A binder for this site had to solve two chemical problems at once: pairing with the backbone of an exposed strand, and covering the aromatic and aliphatic side chains of the neighbouring helices amid a scatter of charged groups. The target was a bacterial antitoxin SocA-like Panacea domain-containing protein, possibly just one domain of it, and the binder was a 63-residue minibinder. All structures and effects described here came from modelling and, however plausible, were not verified by experiment.

Target: MKITFDIPWTRYALIAELAKRLDGVNPQFGKTVLEKLVFFLQEIYGIKCGYDFELYSYGPFDSQLLGDLDLVEHWGGVTVLRVNNSFGGYRIQPSEKVDSIVGKAKEFIEDQKTEKALDDLVSNYGAMTARDLELRATTVYVERGLRKKGEYRSKEKICSLVSQIKPKFDFQEIEQAVLELKKRSHIEFTD

Starting binder: KTIKEKLEILEEKNNGKPDLSQLMAIRLNLVTEEEREKIKKFFDEVFDNPDPDEVTLDADEKR

Backbone model:
Amino acid sequence: MKITFDIPWTRYALIAELAKRLDGVNPQFGKTVLEKLVFFLQEIYGIKCGYDFELYSYGPFDSQLLGDLDLVEHWGGVTVLRVNNSFGGYRIQPSEKVDSIVGKAKEFIEDQKTEKALDDLVSNYGAMTARDLELRATTVYVERGLRKKGEYRSKEKICSLVSQIKPKFDFQEIEQAVLELKKRSHIEFTD
Amino acid sequence: KTIKEKLEILEEKNNGKPDLSQLMAIRLNLVTEEEREKIKKFFDEVFDNPDPDEVTLDADEKR
């Protein structure tokens, strides 16, 4: 039995490119931050990465992204390091083959739409903590879910749903995130 | 249990063309070091090959 595999070079190159762009920008760049930034590329910027994000532990998550990261690490595109036993978590750094992996999907990475989306992503979200990104990702996920269902979208409705999903955030910080995303036109709602 | 059995399941779930990253996930649950090395070499072959879409993994192995 001989098997061929689908090889999504665009996804691998995107992980490698994000590692390059976030190096020296975000000291918390690890699996959690990567997940949120890729989610934003798909849902805010319309960059078709091929992930299907689900509400895992009430935050957007796709386990396929972590498998892609493992393979990019295997090829030497990045190094994934466990950080500090007391706090846990991981850091992702570019490694020797990072440019080789980006080069596998050069046409995709260098496309003008992709380039602008990556620039805007890093500018708007690249330096945020994992906690700040979690709140904003949940907010986008909620707004897109309401949009898909054709349901009425108000600031109050979005804030309420985010608060139910993520009770660790207080209302003021949820409202601030909702208004910030609206101002950027990254979510939409009717006052 | 065996690489062949795991790959048959993976192929069936994906209508004959599984994602390469799904093979990476299976690697963690393999029984033998020989099977792990076979898959590791396959990943390197895919990366180095100018026509990677034509690279196949032989699930029948042995020899």
């Amino acid at each position: 039995m001989k098997i061929t595999f689908d090889i999504p070079w665009t996804r691998y190159a995107l992980i490698a490119e994000l590692a390059k762009r976030l190096d020296g920008v975000n000291p918390q760049f690890g699996k959690t931050v990567l997940e949120k930034l890729v989610f934003f590329l798909q849902e805010i910027y319309g960059i078709k990465c091929g992930y299907d994000f689900e509400l895992y532990s009430y935050g957007p998550f796709d386990s396929q992204l972590l498998g892609d990261l493992d393979l990019v690490e295997h090829w030497g595109g990045v190094t994934v390091l466990r950080v500090n036993n007391s706090f846990g978590g991981y850091r992702i750094q570019p490694s020797e083959k990072v440019d080789s992996i980006v080069g596998k999907a050069k046409e995709f990475i260098e496309d003008q739409k992709t380039e602008k989306a990556l620039d805007d992503l890093v500018s708007n979200y690249g330096a945020m903590t994992a906690r700040d990104l979690e709140l904003r990702a949940t907010t986008v996920y909620v707004e897109r879910g309401l949009r898909k269902k054709g349901e009425y979208r108000s600031k109050e409705k979005i804030c309420s749903l985010v608060s139910q999903i993520k009770p660790k955030f207080d209302f003021q910080e949820i409202e601030q995130a909702v208004l910030e995303l609206k101002k950027r036109s990254h979510i939409e709602f009717t006052d | 249990k065996t690489i062949k059995e795991k790959l048959e399941i993976l192929e069936e779930k994906n209508n004959g063309k599984p994602d390469l990253s799904q093979l990476m996930a299976i690697r963690l649950n393999l029984v033998t070091e020989e099977e792990r090395e076979k898959i590791k070499k396959f990943f390197d072959e895919v990366f180095d090959n100018p026509d990677p879409d034509e690279v196949t993994l032989d699930a029948d192995e042995k020899r």

At the start, the binder's first helix and its strand lay against the target's N-terminal stretch, Met1 to Phe5. Its second helix and the preceding loop reached from target Phe5 to Asp68 and Leu71, and its third helix met target Trp9, His74 and Trp75. Each step was made on the current lead, initially this design, and compared with it.

In step 1, Glu11 to Leu with Phe43 to Trp was a large predicted loss for binding. On the binder's first helix, Leu11 settled against target Ile3, which the glutamate had only grazed. On the third, Trp43 kept the phenylalanine's contacts with target Leu71, His74 and Trp75, while binder Leu20 lost target Ile7. The larger ring may have crowded the interface, but the contacts explained little of so large a drop.

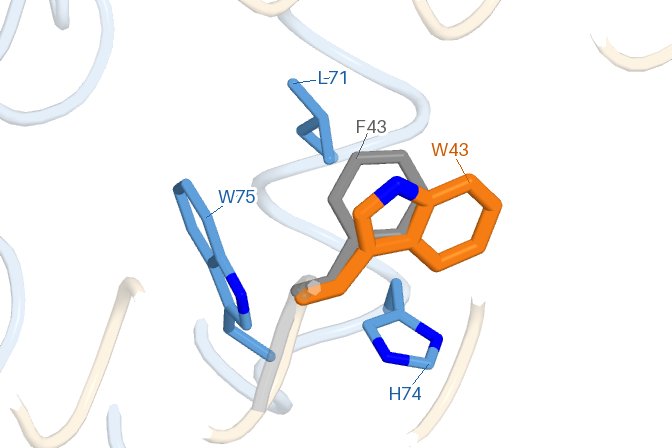
Phe43 to Trp beside target Leu71, His74 and Trp75, with the old side chain gray, the new one orange and target residues blue. Each close-up shows one of several predicted models, with close polar atoms joined by dashes; a bond that most other predictions lack is treated as absent in the text.

In step 2, predicted binding after Asp19 to Tyr, Leu20 to Tyr and Pro52 to Val deteriorated sharply, and the model could not place the binder reliably. Binder Asp19, in a loop, had formed a salt bridge with target Arg11, which tyrosine cannot do. Leu20, on the second helix, had nestled among target Phe5, Ile7, Leu71 and Trp75, possibly too tight a space for a phenol. Loop residue Pro52 had been marginal.

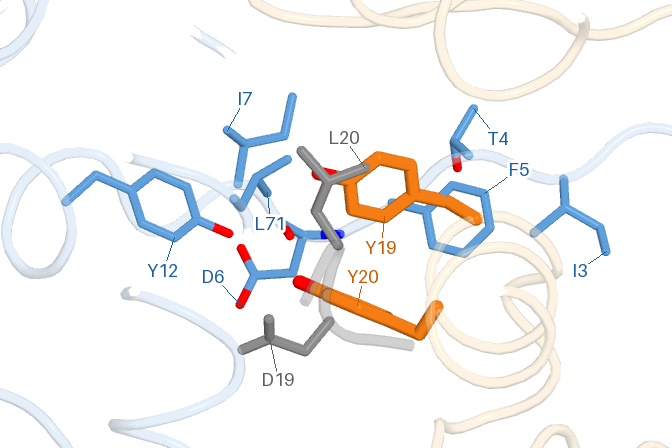
Leu20 to Tyr and Asp19 to Tyr, overlaid on the earlier pose, near target Phe5, Asp6, Ile7 and Leu71.

Step 3 changed the binder by Asp19 to Tyr, Leu20 to Phe and Phe47 to Gln. What followed for predicted binding was severe impairment, again without a dependable pose. The substitutions removed the charge facing target Arg11, put a ring at binder position 20 and brought a polar amide to the third helix, where Phe47 had covered target Trp9, Trp75 and Ile101. Any of these could have been responsible.

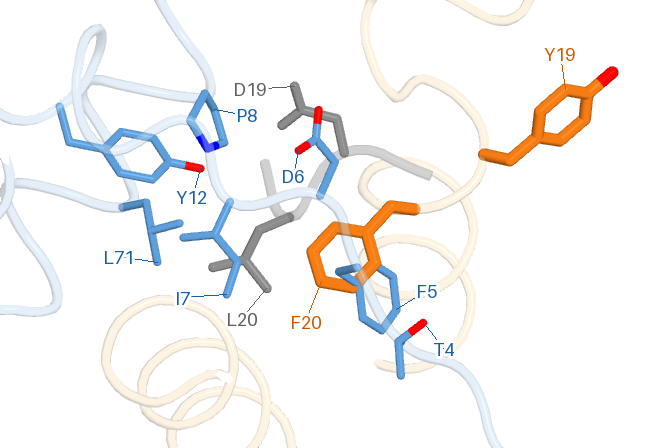
Leu20 to Phe and Asp19 to Tyr, overlaid on the earlier pose, near target Phe5, Ile7, Pro8 and Leu71.

In step 4, it seemed that Lys17 to Leu, Phe47 to His and Leu57 to Ser left predicted affinity far lower. No convincing complex emerged. The binder's loop residue Lys17 had rested against target Asp6, and its strand residue Leu57 against target Phe5. Histidine and serine probably made poor covers for the greasy surfaces that binder Phe47 and Leu57 had shielded.

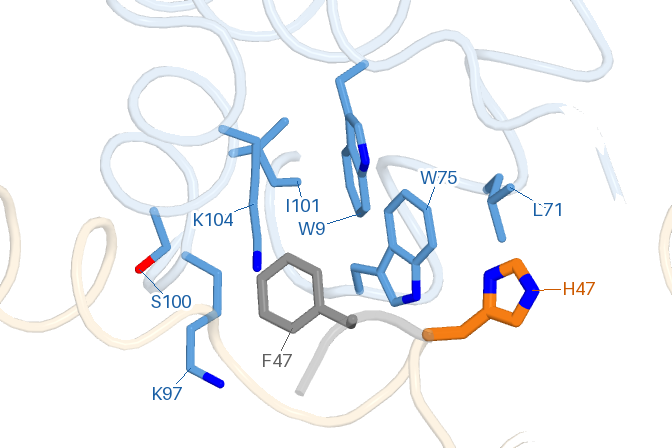
Phe47 to His, overlaid on the earlier pose, near target Trp9, Trp75, Ile101 and Lys104.

In step 5, Leu7 to Trp, Leu23 to Val and Asp58 to Trp made modelled binding much weaker. Binder Trp7, on the first helix, added target Met1 to its contact with Ile3, and Val23, on the second, still reached target Phe5. In the binder's strand, Trp58 gave up the aspartate's contact with target Lys2. Binder Pro18 lost target Ile3 and Phe5, while Glu54 and Val55 gained contacts along the target strand, suggesting an unfavourable rearrangement there.

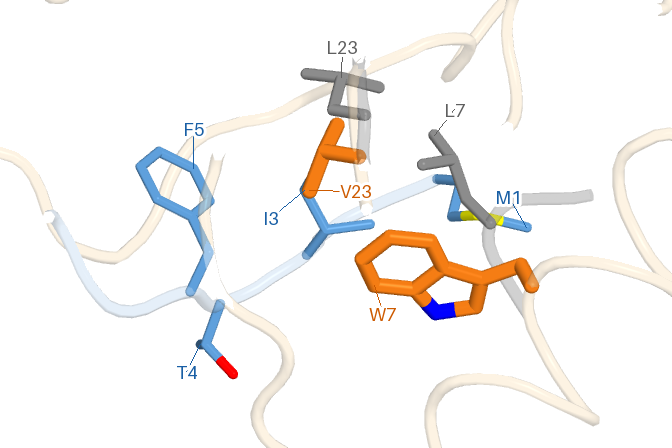
Leu7 to Trp and Leu23 to Val beside target Met1, Ile3 and Phe5.

In step 6, Leu20 to Lys with Lys40 to Ile was a heavy predicted loss, leaving the binder's position uncertain. Lys40, on the binder's third helix, had leaned on target His74. The likelier culprit was the charge at binder position 20, since burying an ammonium group among hydrophobic side chains is costly.

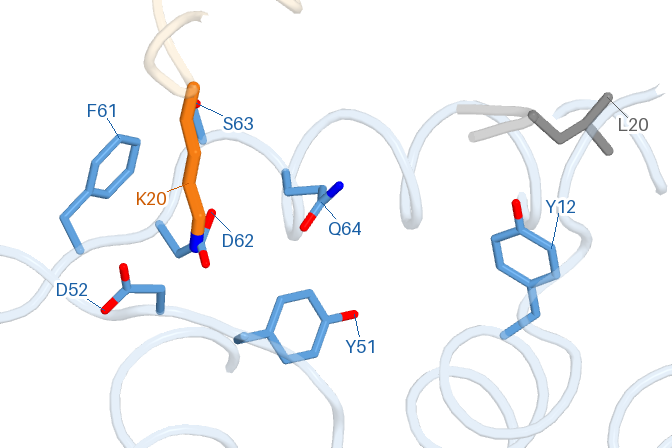
Leu20 to Lys, overlaid on the earlier pose, with target Tyr12, Tyr51, Phe61, Asp62 and Gln64.

In step 7, computed binding after Glu11 to Gln, Asp19 to Ala and Leu57 to Arg deteriorated greatly. Binder Gln11 made no lasting contact, Ala19 lost the links to target Arg11 and Gln64, and Arg57 neither paired with the backbone of target Ile3 nor covered Phe5. The backbone hydrogen bonds from binder Pro18 and Leu20 to target Asp6 also went, so both loop and strand appeared to have loosened.

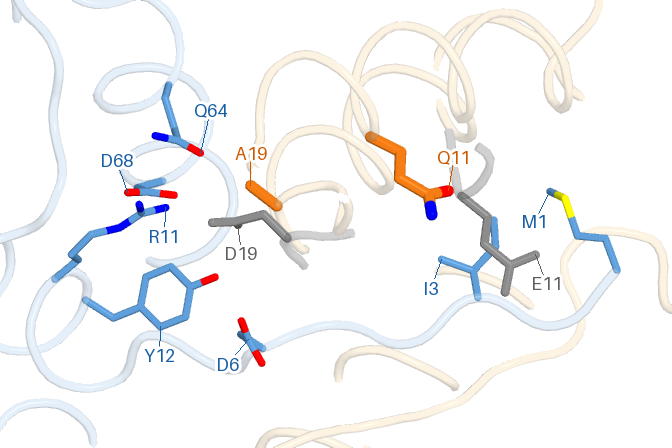
Asp19 to Ala and Glu11 to Gln, with target Ile3, Asp6, Arg11 and Gln64.

Step 8 changed the binder by Phe47 to Leu and Asp51 to Ser. What followed for predicted binding was enhancement, and this variant became the current lead. Binder Leu47 gave up target Ile101 but kept Trp9, Trp75 and the backbone hydrogen bond to Lys104, while Ser51, in a loop, just brushed that lysine. Binder Val46 now reached target Trp75, and Leu10 reached Phe5. A smaller but still hydrophobic residue may have allowed closer seating.

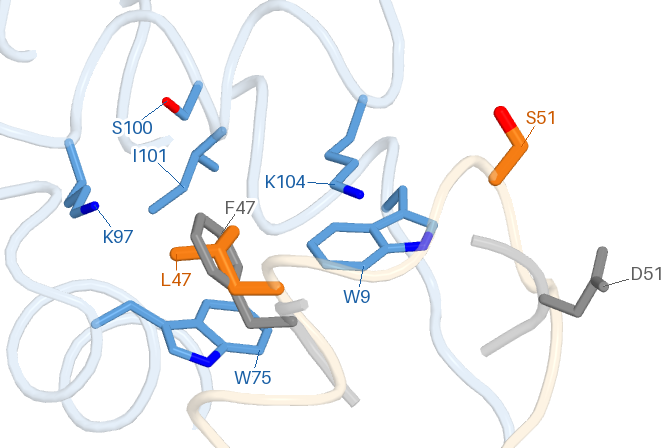
Phe47 to Leu and Asp51 to Ser near target Trp9, Trp75, Ile101 and Lys104.

In step 9, Phe43 to Leu, Pro52 to Gly and Glu54 to Thr appeared to leave predicted affinity higher, and all were carried forward. Binder Leu43 kept the ring's contacts with target Leu71, His74 and Trp75, and Gly52 kept a backbone hydrogen bond to target Trp9. In the binder's strand, Thr54 still touched target Thr4 but removed a negative charge close to Asp6. Relief of that repulsion was a plausible contributor, as was threonine's preference for strands.

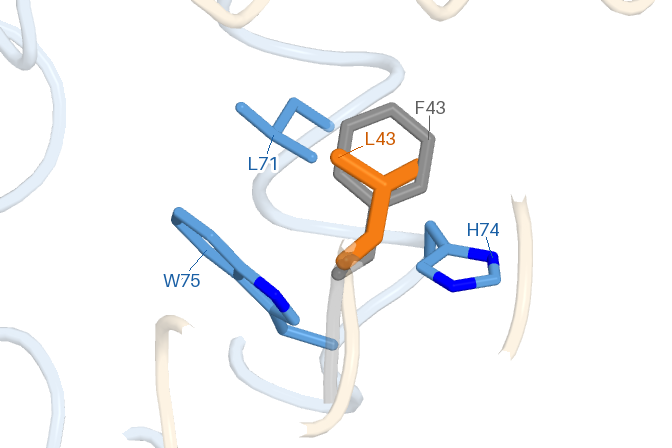
Phe43 to Leu beside target Leu71, His74 and Trp75.

In step 10, Glu11 to Arg, Leu23 to Arg and Leu47 to Gln made predicted binding far weaker, and no trustworthy pose was found. The original side chains had lain against target Ile3, Phe5 and the Trp9 and Trp75 pair, respectively. Charged or polar groups facing all these nonpolar surfaces probably cost too much to desolvate.

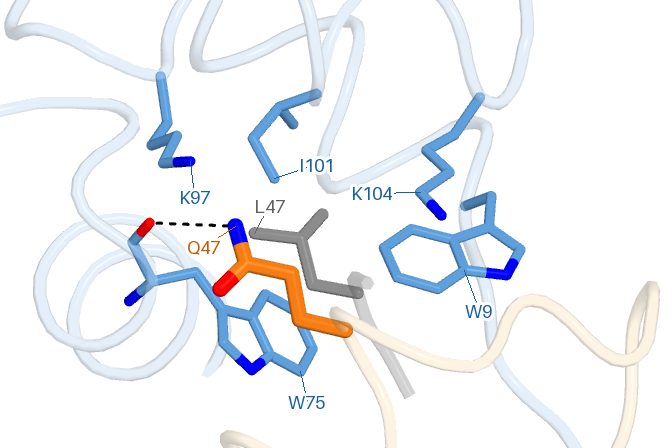
Leu47 to Gln near target Trp9, Trp75, Lys97 and Lys104.

In step 11, the combination of Met24 to Phe, Thr56 to Glu and Leu57 to Phe was a predicted gain and became the current lead. On the binder's second helix, Phe24 added target Asp70 to the methionine's contacts with Leu71 and His74. In its strand, Glu56 stayed beside target Lys2 but lost a hydrogen bond to Thr4. Binder Phe57 kept its backbone pairing with target Ile3 and lay against Phe5, now joined by binder Leu7. The new rings may have covered these shallow surfaces more fully.

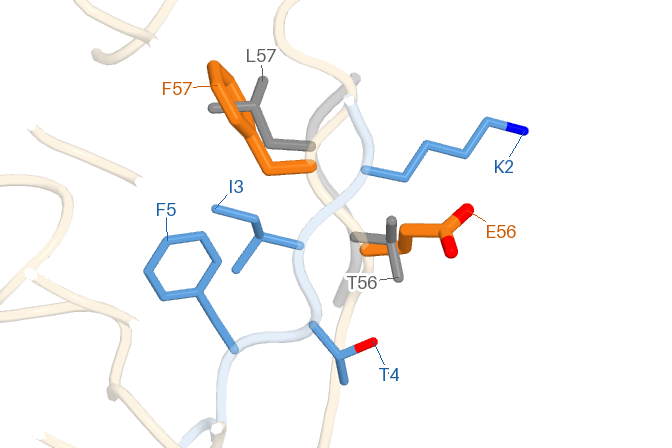
Leu57 to Phe and Thr56 to Glu along target Lys2, Ile3, Thr4 and Phe5.

In step 12, predicted binding after Lys17 to Arg and Asp44 to Glu remained comparable, so neither was kept. Binder Arg17 gained a salt bridge with target Asp6 and touched Thr4 and Phe5, whereas Glu44, on the third helix, met target His74 without the former hydrogen bond. These effects may have cancelled, or both may have been small.

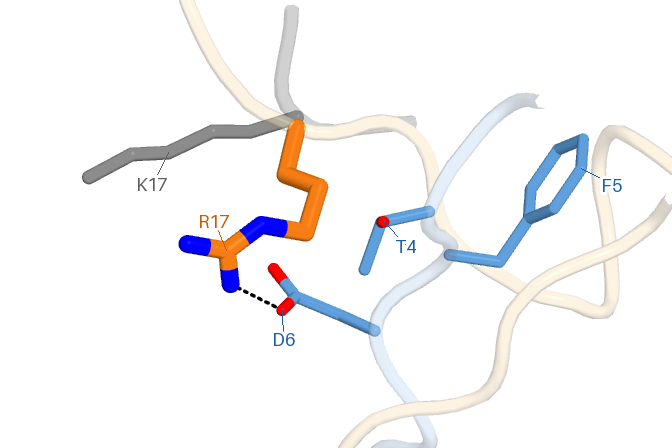
Lys17 to Arg beside target Thr4, Phe5 and Asp6.

Step 13 changed the binder by Lys4 to Glu, Leu7 to Asn and Glu56 to Asp. What followed for modelled binding was impairment. Binder Glu4 and Asn7 no longer held the target, and their first-helix neighbours Glu8, Leu10 and Glu11 also let go of target Met1, Phe5 and Ile3. Binder Asp56 traded target Lys2 for a hydrogen bond to Thr4, apparently too little to offset the lost hydrophobic cover.

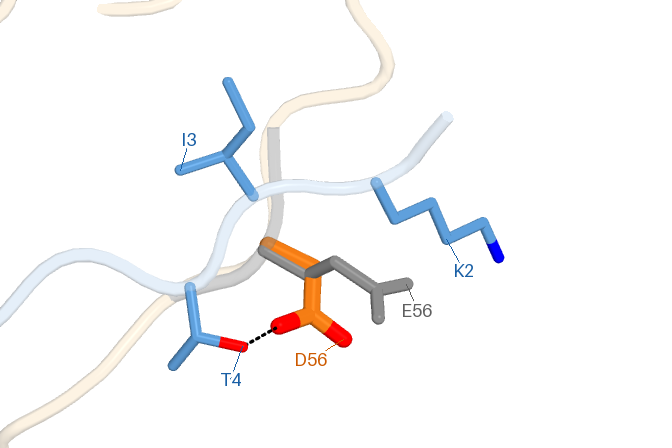
Glu56 to Asp beside target Lys2, Ile3 and Thr4.

In step 14, Glu11 to Val, Phe24 to Tyr and Glu56 to Thr seemed to leave predicted affinity about where it was, and the current lead stood. Binder Val11 and Tyr24 kept their predecessors' contacts, and Thr56 regained the hydrogen bond to target Thr4, though binder Leu7 lost target Phe5. The tolerance of Thr56 hinted that glutamate had not driven the gain in step 11.

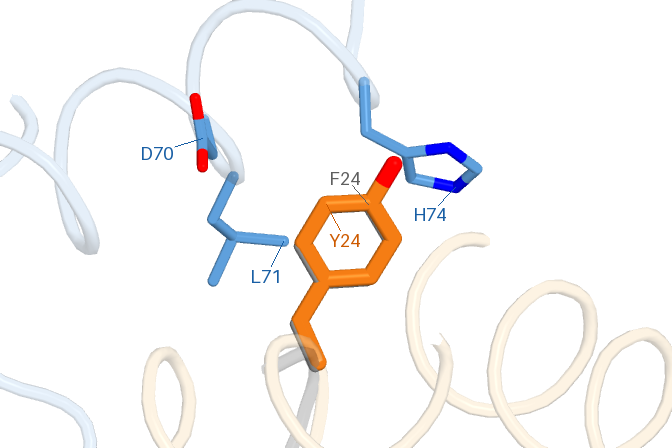
Phe24 to Tyr beside target Asp70, Leu71 and His74.

In step 15, Leu23 to Gln, Glu56 to Leu and Phe57 to Tyr made computed binding much weaker. Binder Gln23 and Tyr57 still met target Phe5, and Leu56 shifted from target Lys2 to Thr4. Binder Lys4 and Leu7 lost target Met1, and Leu7 lost Ile3 too. New polar groups around target Phe5 may have displaced the first helix.

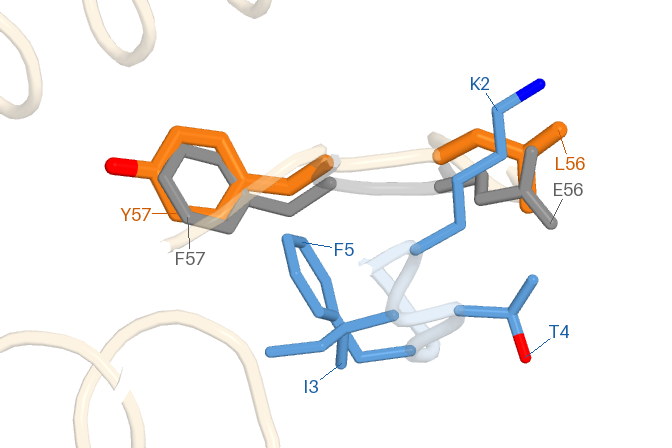
Phe57 to Tyr and Glu56 to Leu along target Lys2, Ile3, Thr4 and Phe5.

In step 16, Ser21 to Thr with Asp53 to Lys was predicted to be binding-neutral and was not adopted. On the binder's second helix, Thr21 preserved the hydrogen bonds to target Tyr12 and Asp68 and also touched Gly67. Binder loop residue 53 bonded to target Ile7 through its backbone, which probably explained why reversing its charge was tolerated.

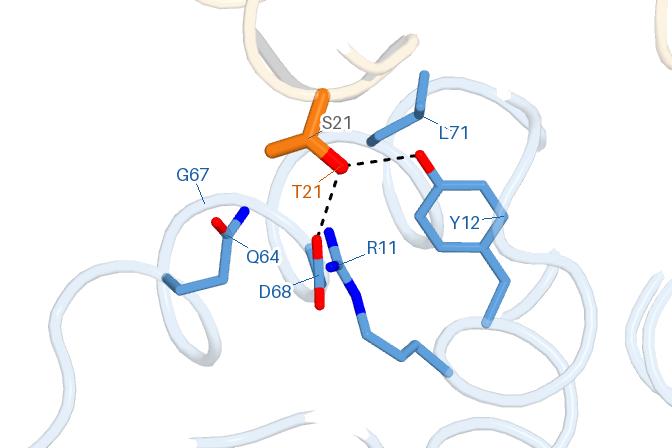
Ser21 to Thr near target Tyr12, Gly67 and Asp68.

In step 17, predicted binding after Lys17 to Asn, Leu20 to His and Val55 to Leu deteriorated steeply, with no credible placement of the binder. Binder Lys17 had only skimmed target Asp6, but Val55, in the strand, had paired with target Phe5 and touched Ile7. Histidine probably fitted the hydrophobic site of binder Leu20 poorly, although losing a strand-favouring valine could also have mattered.

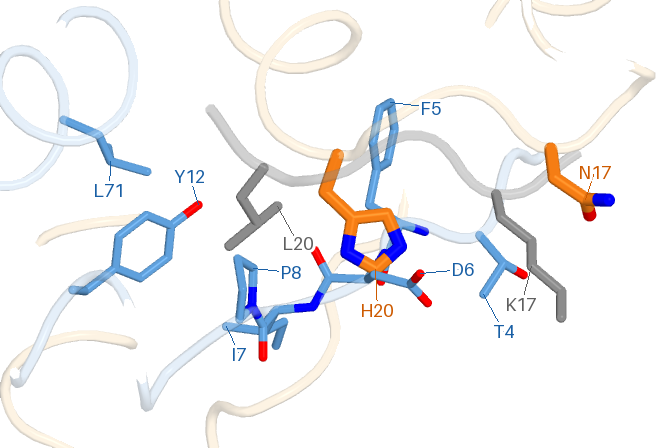
Leu20 to His and Lys17 to Asn, overlaid on the earlier pose, near target Phe5, Asp6, Ile7 and Leu71.

The best design was that of step 11, with a confidently modelled interface and far better predicted binding than the start. It carried Met24 to Phe, Phe43 to Leu, Phe47 to Leu, Asp51 to Ser, Pro52 to Gly, Glu54 to Thr, Thr56 to Glu and Leu57 to Phe.

Final binder: KTIKEKLEILEEKNNGKPDLSQLFAIRLNLVTEEEREKIKKFLDEVLDNPSGDTVEFDADEKR

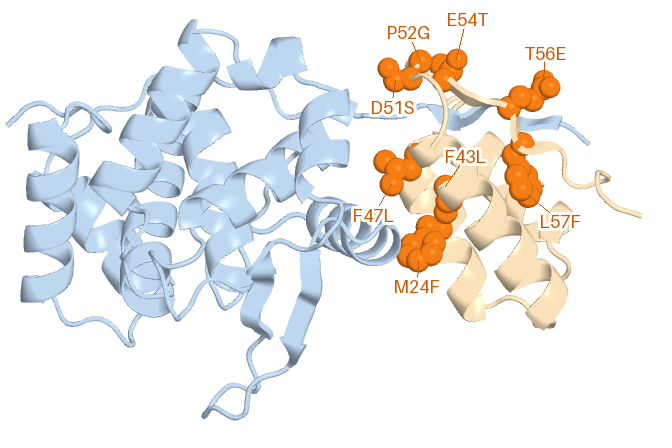
The final complex, with the target pale blue, the binder pale orange and side chains differing from the start as orange spheres.

Since substitutions always came in groups, preferences at single positions remained inferences. The predictions favoured backbone pairing along target Met1 to Ile7, with hydrophobic cover for target Ile3, Phe5 and Ile7 from binder Leu7, Leu20, Leu23, Val55 and Phe57. Every variant that replaced Leu20 lost its pose. Against target Trp9, Leu71 and Trp75, the better designs had leucine at binder positions 43 and 47, while an aromatic ring suited position 24, beside target His74. Among polar contacts, the favoured designs kept binder Asp19 facing target Arg11 and a small hydroxyl side chain at position 21 for target Tyr12 and Asp68, with no acid at position 54 near target Asp6. The predictions argued against rings or charge at binder position 20, tryptophan at 7 or 43, and polar side chains at 7, 23, 47 or 57.